# Fitting a minibinder to an acidic face of TsaE

The surface this binder covers is lined with glutamates and aspartates, with two tyrosines among them, one on a helix and one in a loop. It belongs to the tRNA threonylcarbamoyladenosine biosynthesis protein TsaE from Weeksellaceae, and the 73-residue minibinder meets it with its second and third helices.

Target sequence: MQFKIKQIEDWQEVVDSILPELKHNILLLKGNLGAGKTTFSQFLLKNLGSNDEVSSPTYSIVNEYTTSKGKVFHFDLYRLKNIEEVYDIGIEEYLDNSFLCIIEWPEVYEEELYGLNYHTMSIVNTGENREVSFE

Starting binder: GYKERLEELKEKIRPLVEELKKAMIAGDKERYLKLLREIVEIKRNAGPVIKEIFNFFRKEYRKARKEARKALQ

Computed backbone of the complex, before any changes:
């Protein structure tokens, strides 16, 4: 699925389109700083019925949200240097006990998902617009 | 064959996960990281049974972490 974001309200169409297609509890979220990853997550969590304030997990590493469908965990692995640090934060327990895990900067951990099914969203800023792919 | 290699790798990983659990209970982060690094190398070199070994480790690790958390209550 492909989307183009020209204004912030366009994120609602993205969420409306991908929610029925969420078949796995893992969403890898790729994009450079400022690409819109946190904004997307805000729209997604609101549509899942979360009343929590959504903030970037860059420093906390993981944020937890309660939604009408279950627990959602939002990770940012950017600050983790290696796979051992990812395991140390307990990521496997979150994967086992969630409706959804959203994982920003997943590259350090991505190989460890071998044998699992997951979705990937990529956000590319092309200037005035953002191009979003989801699979 | 396939089944023999799978069991061979499981038998290598099981004691390492047991040691990982002990390191978690002891709060020995350095030993925990060393053991985890060793397991990662075994998994990456699993060859034709790689899917099964990743799934096996995932299950064993989740169990070990749950047990370590209980021991620390």
């Amino acid at each position: 699925m492909q989307f183009k974001i020209k204004q912030i309200e366009d994120w609602q169409e993205v969420v409306d389109s991908i929610l029925p297609e969420l078949k796995h509890n893992i969403l890898l979220l790729k994009g450079n700083l400022g690409a819109g990853k946190t904004t997307f997550s805000q729209f997604l969590l609101k549509n899942l019925g979360s009343n929590d304030e959504v903030s970037s997990p860059t420093y906390s590493i993981v944020n937890e949200y309660t939604t009408s469908k279950g627990k959602v965990f939002h990770f940012d692995l950017y600050r983790l240097k290696n796979i051992e640090e990812v395991y140390d934060i307990g990521i496997e327990e979150y994967l086992d006990n969630s409706f959804l895990c959203i994982i920003e900067w997943p590259e350090v951990y991505e190989e460890e998902l071998y044998g699992l099914n997951y979705h990937t969203m990529s956000i590319v800023n092309t200037g005035e617009n953002r191009e979003v792919s989801f699979e | 064959g396939y089944k023999e290699r799978l069991e061979e790798l499981k038998e290598k990983i099981r004691p390492l996960v047991e040691e990982l659990k002990k390191a978690m209970i002891a709060g020995d982060k350095e030993r925990y990281l060393k053991l985890l690094r060793e397991i990662v190398e075994i998994k990456r070199n699993a060859g034709p049974v790689i899917k099964e070994i990743f799934n096996f480790f995932r299950k064993e690790y989740r169990k070990a972490r749950k047990e370590a958390r209980k021991a620390l209550q």

All structures and outcomes here are computed, and none has been checked by experiment. Each mutant is built from the best binder so far, the incumbent, and compared with it.

## The target's loop and the binder's flank

Does K51L improve predicted binding? No, it is neither better nor worse. The binder's K51, on helix 3, rests against target Y114 and G115. The mutant cannot be placed reliably, so its contacts are unknown and the start stays.

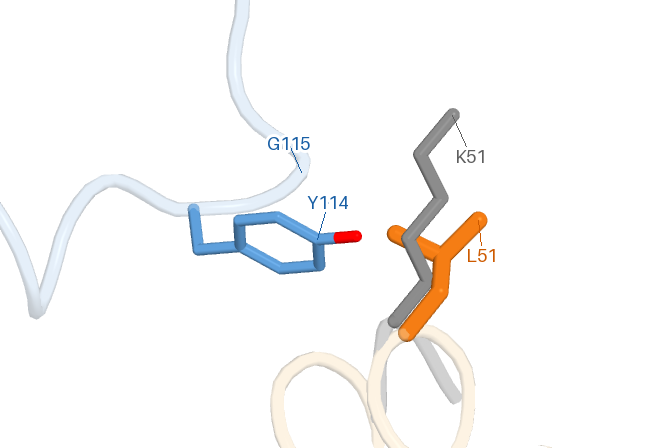
K51L, with the old side chain in gray, the new one in orange, and target Y114 and G115 in blue. Throughout, dashed lines are the polar contacts of just the one model drawn; the text follows the consensus of the predictions, so the two can differ.

Does R31K help or harm modelled binding? Neither, really. Arginine and lysine both lack a lasting target contact at this helix 2 position, and R31 stays.

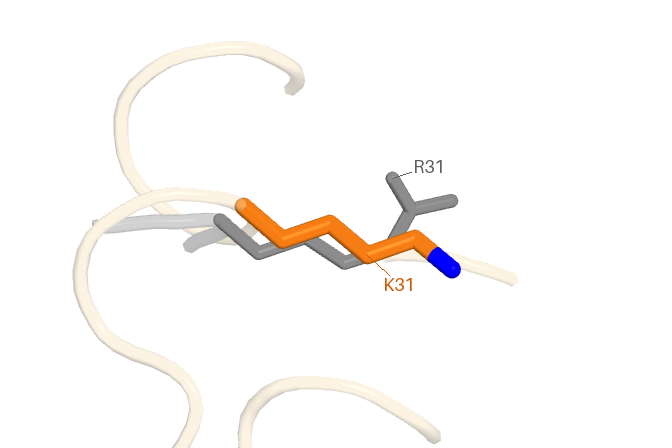
R31K, with no target residue near enough to draw.

## Around the target's two tyrosines

What would you expect from L33Y? The prediction is an improvement. Leucine on helix 2 touches only target E84, while tyrosine also lies against target D88 and hydrogen-bonds to it. A polar tip plausibly suits these carboxylates better than plain hydrocarbon. Y33 is carried forward.

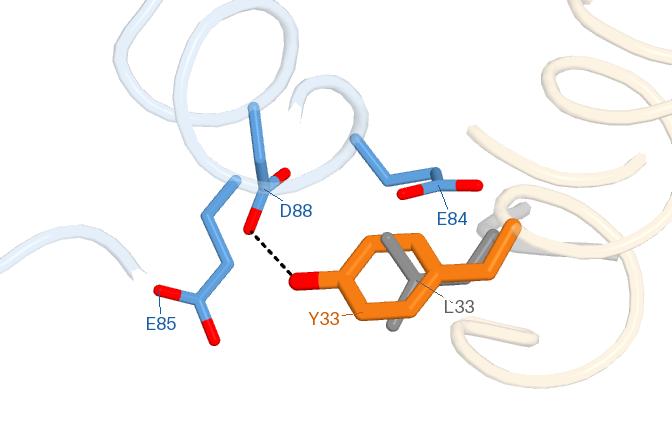
L33Y beside target E84, E85 and D88.

Would I50K+K51L bind less well than the incumbent? No, it is predicted to bind better, and both mutations are kept. K50 preserves isoleucine's contact with target Y114 and adds a salt bridge to target E111, while L51 touches target G115. The earlier neutral K51L points toward the new bridge as the cause, though I50K is not tested alone.

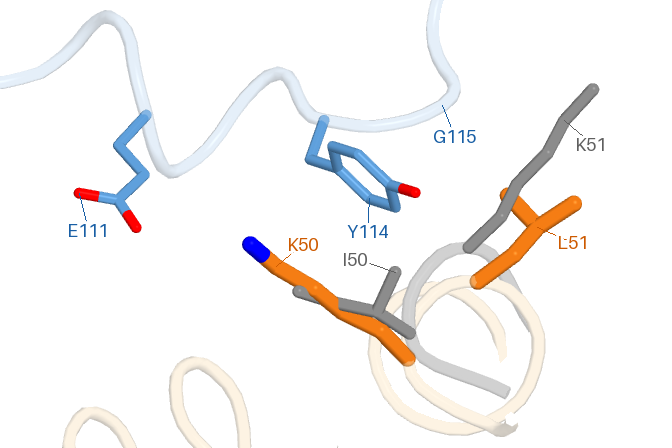
I50K+K51L beside target E111, Y114 and G115.

Is Y32N+L36I an improvement in computed binding? Yes, and it becomes the incumbent. On helix 2, I36 touches target E84 and Y87 just as leucine does, while N32 only grazes target D88, where tyrosine sits closely. Elsewhere, binder R62 gains a salt bridge to target E92. The mutated residues' own contacts do not explain the gain.

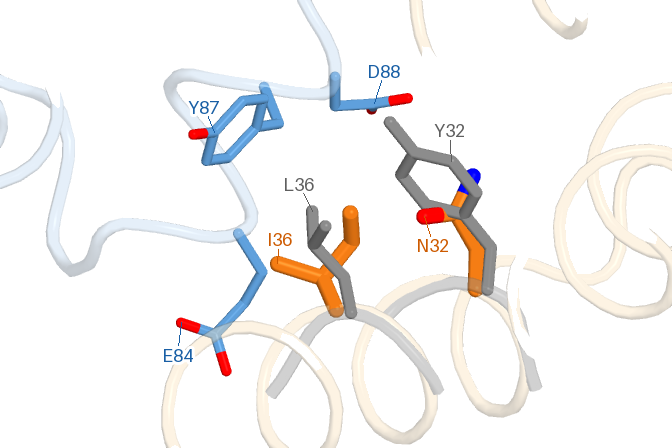
Y32N+L36I beside target E84, Y87 and D88.

Does the reversal N32Y help or harm? It helps predicted binding, and is kept. Tyrosine lies against target Y87 and D88 and hydrogen-bonds to the Y87 backbone, probably using reach that asparagine lacks. The net change over these two steps is just L36I, so isoleucine earns credit too, perhaps for its shape.

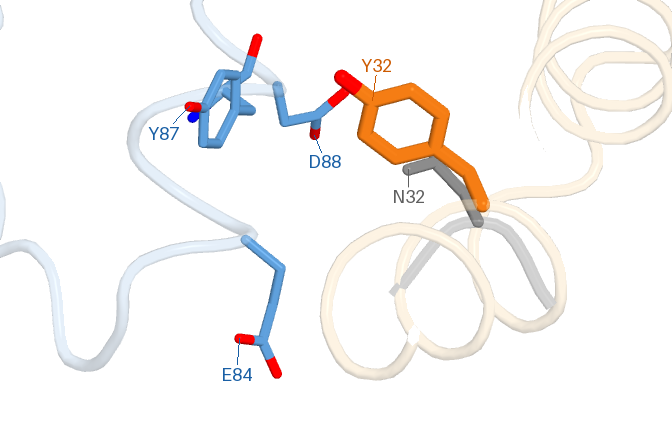
N32Y beside target E84, Y87 and D88.

## The acidic patch at target E84 and D88

What outcome would you anticipate for R37K? Essentially no change in modelled binding. Lysine still touches target E84 but lacks arginine's salt bridge to it, suggesting that this bridge is dispensable. The incumbent keeps R37.

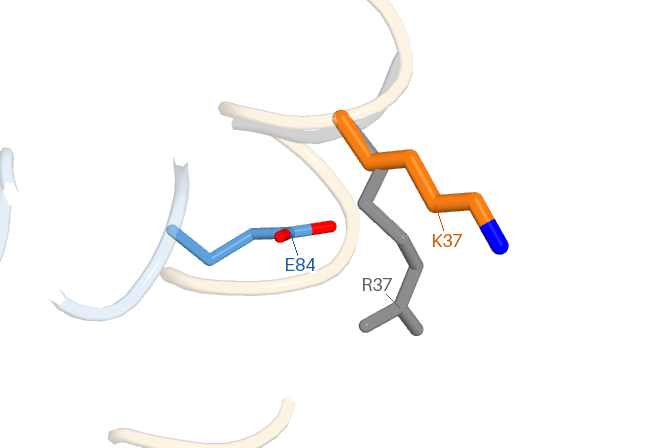
R37K beside target E84.

Would Y33L+R37K bind less well than the incumbent? Yes, the prediction is weaker. L33 still touches target E84 and D88, but loses the target's E85 and the hydrogen bond to D88. K37 again lacks its salt bridge. Since R37K alone is neutral, Y33L is the likely cause.

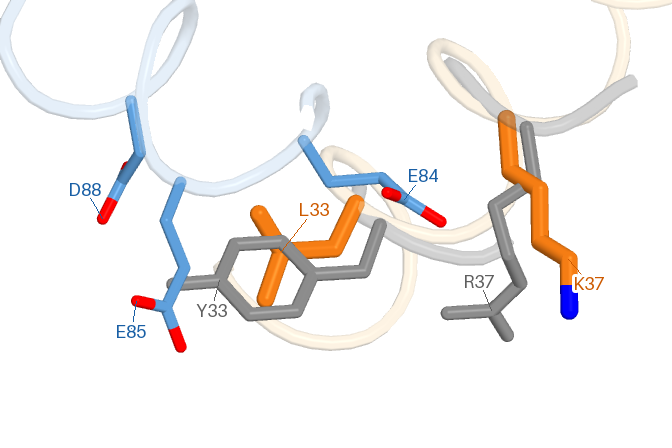
Y33L+R37K beside target E84, E85 and D88.

Does Y33K improve predicted binding? No, it comes out level, and Y33 stays. Lysine gives up the same contacts as leucine, so the hydrogen bond to target D88 cannot be essential. Its positive charge may compensate among these acids.

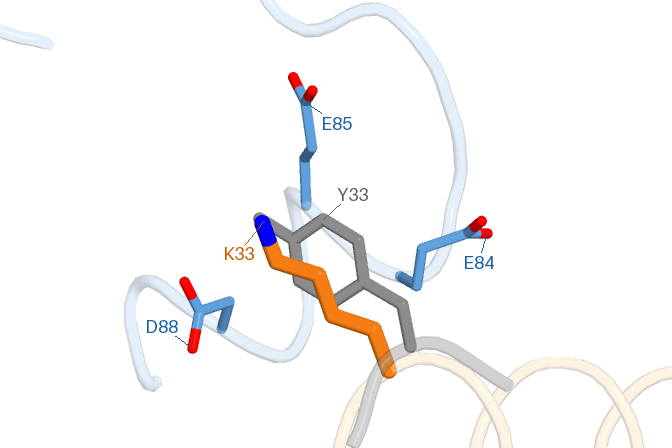
Y33K beside target E84, E85 and D88.

## Between target Y87 and Y114

Does R37P+F54N help or harm? It harms predicted binding severely. In the incumbent, R37 pairs with target E84, and F54 on helix 3 presses against target E112 and Y114. The mutant has no trustworthy pose. Proline may disrupt helix 2 and asparagine removes an aromatic surface, but the effects cannot be separated.

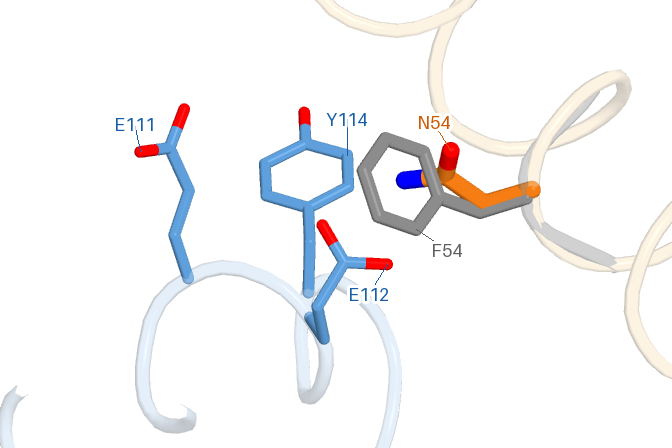
F54N, overlaid on the incumbent's pose, with target E111, E112 and Y114.

If you tried K43R+F54L, what would you expect? A steep decline in computed binding. The binder's K43, on helix 2, hydrogen-bonds to target Y87 and forms a salt bridge with target E112, which binder F54 also touches. No dependable arrangement emerges for the mutant. Preserving charge and hydrophobicity is apparently insufficient, so shape may matter at either position or both.

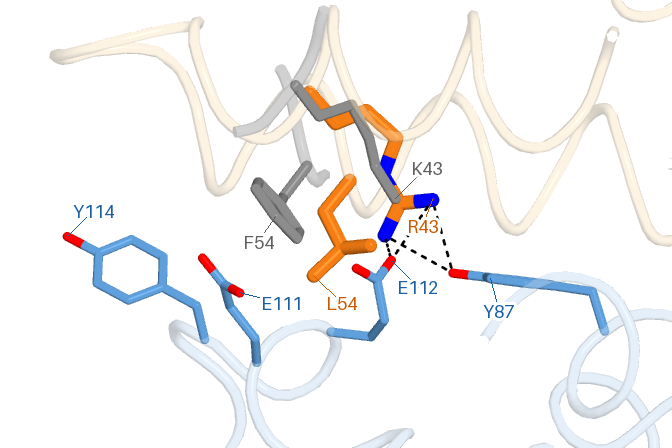
K43R+F54L beside target Y87, E111, E112 and Y114.

Would I36R+R65M bind less well? Yes, according to the prediction. R36 keeps contact with target Y87 and trades target E84 for a salt bridge to E92. On helix 3, M65 settles against target E93, which arginine only brushes. However, binder Y32 loses its backbone hydrogen bond, and binder K29 and Y32 both loosen against target D88. The long R36 may unsettle its neighbours, though M65 could share the blame.

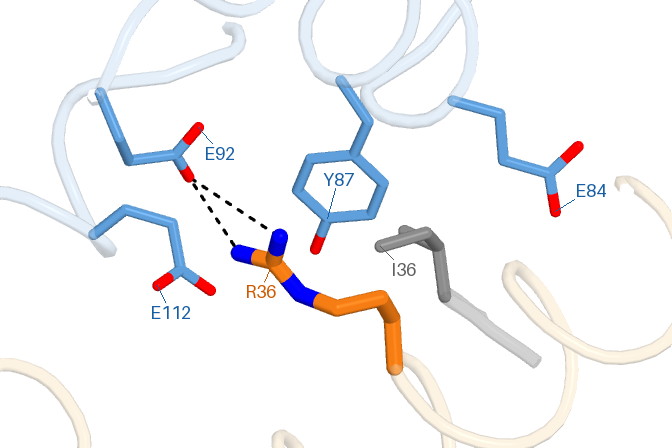
I36R among target E84, Y87, E92 and E112.

Does R44K+F54I improve modelled binding? No, it is a large regression. R44, on helix 2, forms salt bridges with target E111 and E112, whereas lysine scarcely reaches E111. I54 holds on to target Y114 but loses E112, and binder R58 loses its hydrogen bond to the Y114 backbone. Either smaller side chain could be responsible.

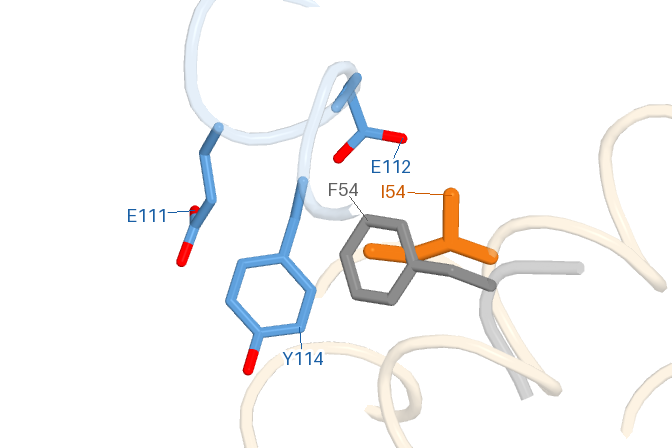
F54I beside target E111, E112 and Y114.

## Charged contacts across the face

Does Y32R+Y33E help or harm? It harms predicted binding. R32 forms a salt bridge with target D88 but gives up tyrosine's contacts with target Y87. E33 replaces a hydrogen bond to that same aspartate with a nearby negative charge. Lost packing and repulsion are both plausible causes.

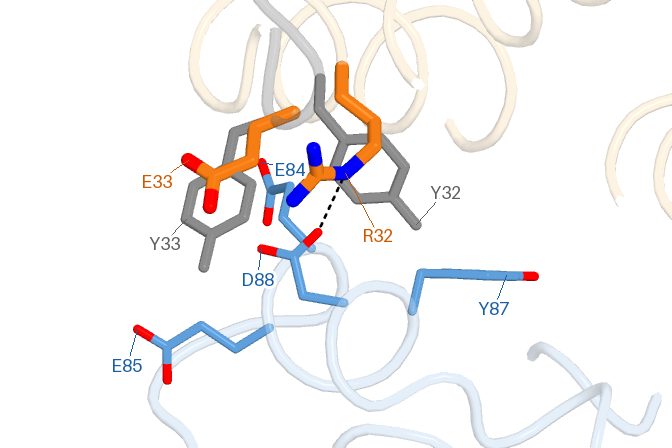
Y32R+Y33E beside target E84, E85, Y87 and D88.

What would you anticipate from K43I+R44D? A sharp fall in computed binding. The mutations remove the positive groups that pair with target E111 and E112, and add an acid. Repulsion is a reasonable guess, but the mutant's placement is too uncertain to confirm it.

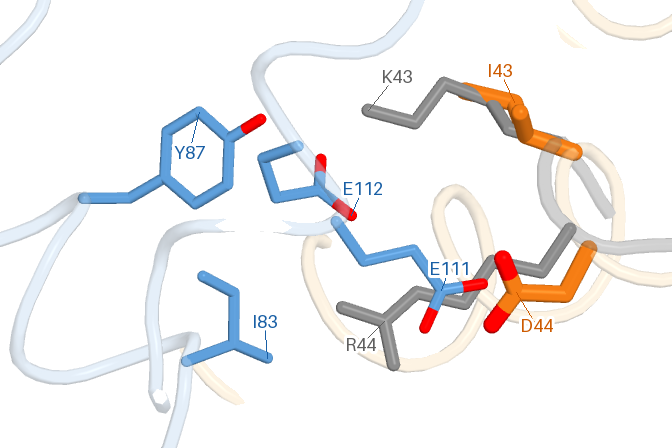
K43I+R44D, overlaid on the incumbent's pose, with target I83, Y87, E111 and E112.

Would R62K bind less well than the incumbent? No, it is expected to bind about as well. This helix 3 position still touches target D96 but loses its salt bridge, apparently at little cost. R62 stays.

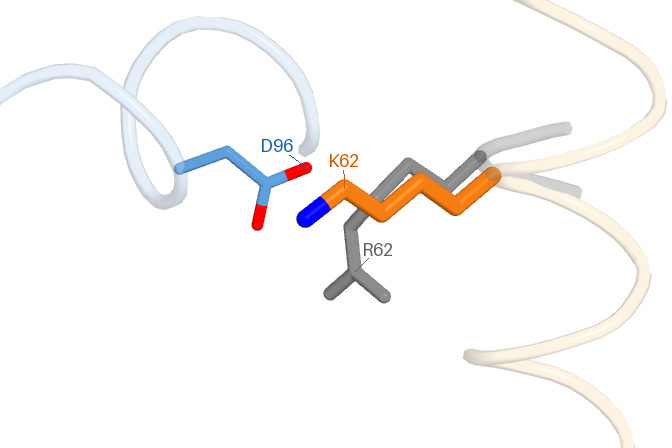
R62K beside target D96.

Does R44P improve predicted binding? No, it is a regression. Proline makes no stable target contact, so the bridges to target E111 and E112 disappear, and binder K43 loses its hydrogen bond to target Y87. Both the missing charge and backbone strain may contribute.

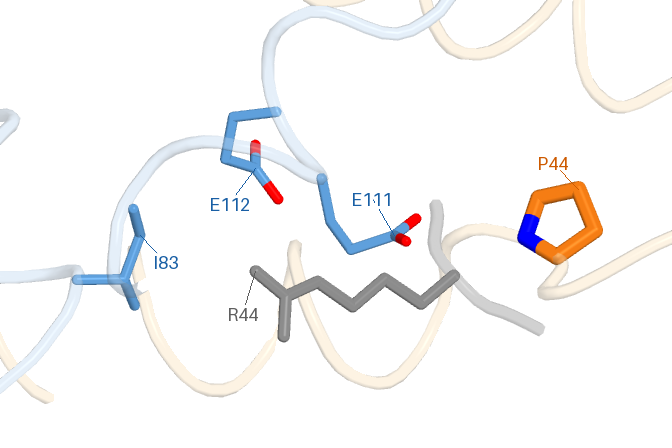
R44P with target I83, E111 and E112.

Does K29R help or harm modelled binding? Neither, so K29 stays. At this helix 2 position, arginine loses lysine's close packing against target D88 but retains the salt bridge, suggesting that either positive residue will serve.

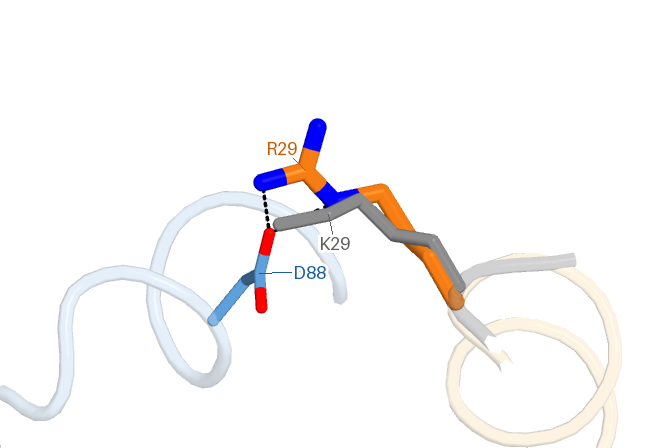
K29R beside target D88.

## What this surface wants

The best design is the incumbent established by N32Y. It carries L33Y+L36I+I50K+K51L relative to the start and is predicted to bind far better, with a confidently modelled interface.

Final binder: GYKERLEELKEKIRPLVEELKKAMIAGDKERYYKLIREIVEIKRNAGPVKLEIFNFFRKEYRKARKEARKALQ

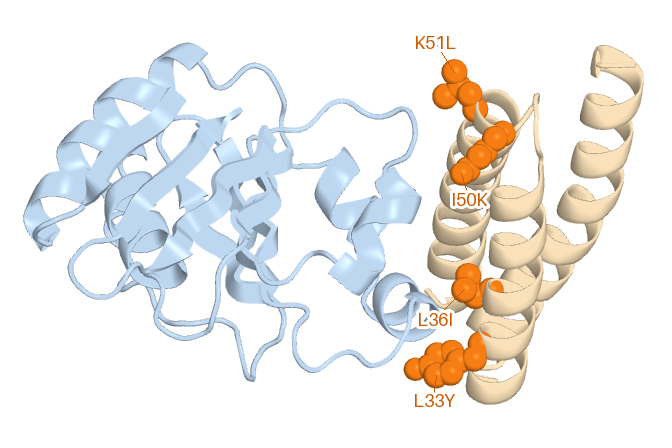
The final complex, with the target in pale blue, the binder in pale orange and side chains that differ from the start as orange spheres.

The predictions favor hydrophobic packing on the target's two tyrosines, surrounded by positive or hydrogen-bonding side chains for its acids. Around target E84, Y87 and D88, that means tyrosine at binder position 32, isoleucine at 36, and tyrosine or lysine at 33. Around target E111, E112 and Y114, it means binder K43, R44, K50 and the aromatic F54. Every large loss involves binder position 43 or 54, although always in a double mutant.

Lysine and arginine look interchangeable at binder positions 29, 37 and 62, but that freedom should not be assumed at 43 or 44. The predictions argue against proline in helix 2, acids facing the target's acids, smaller replacements for F54, and new salt bridges that come at the expense of existing packing.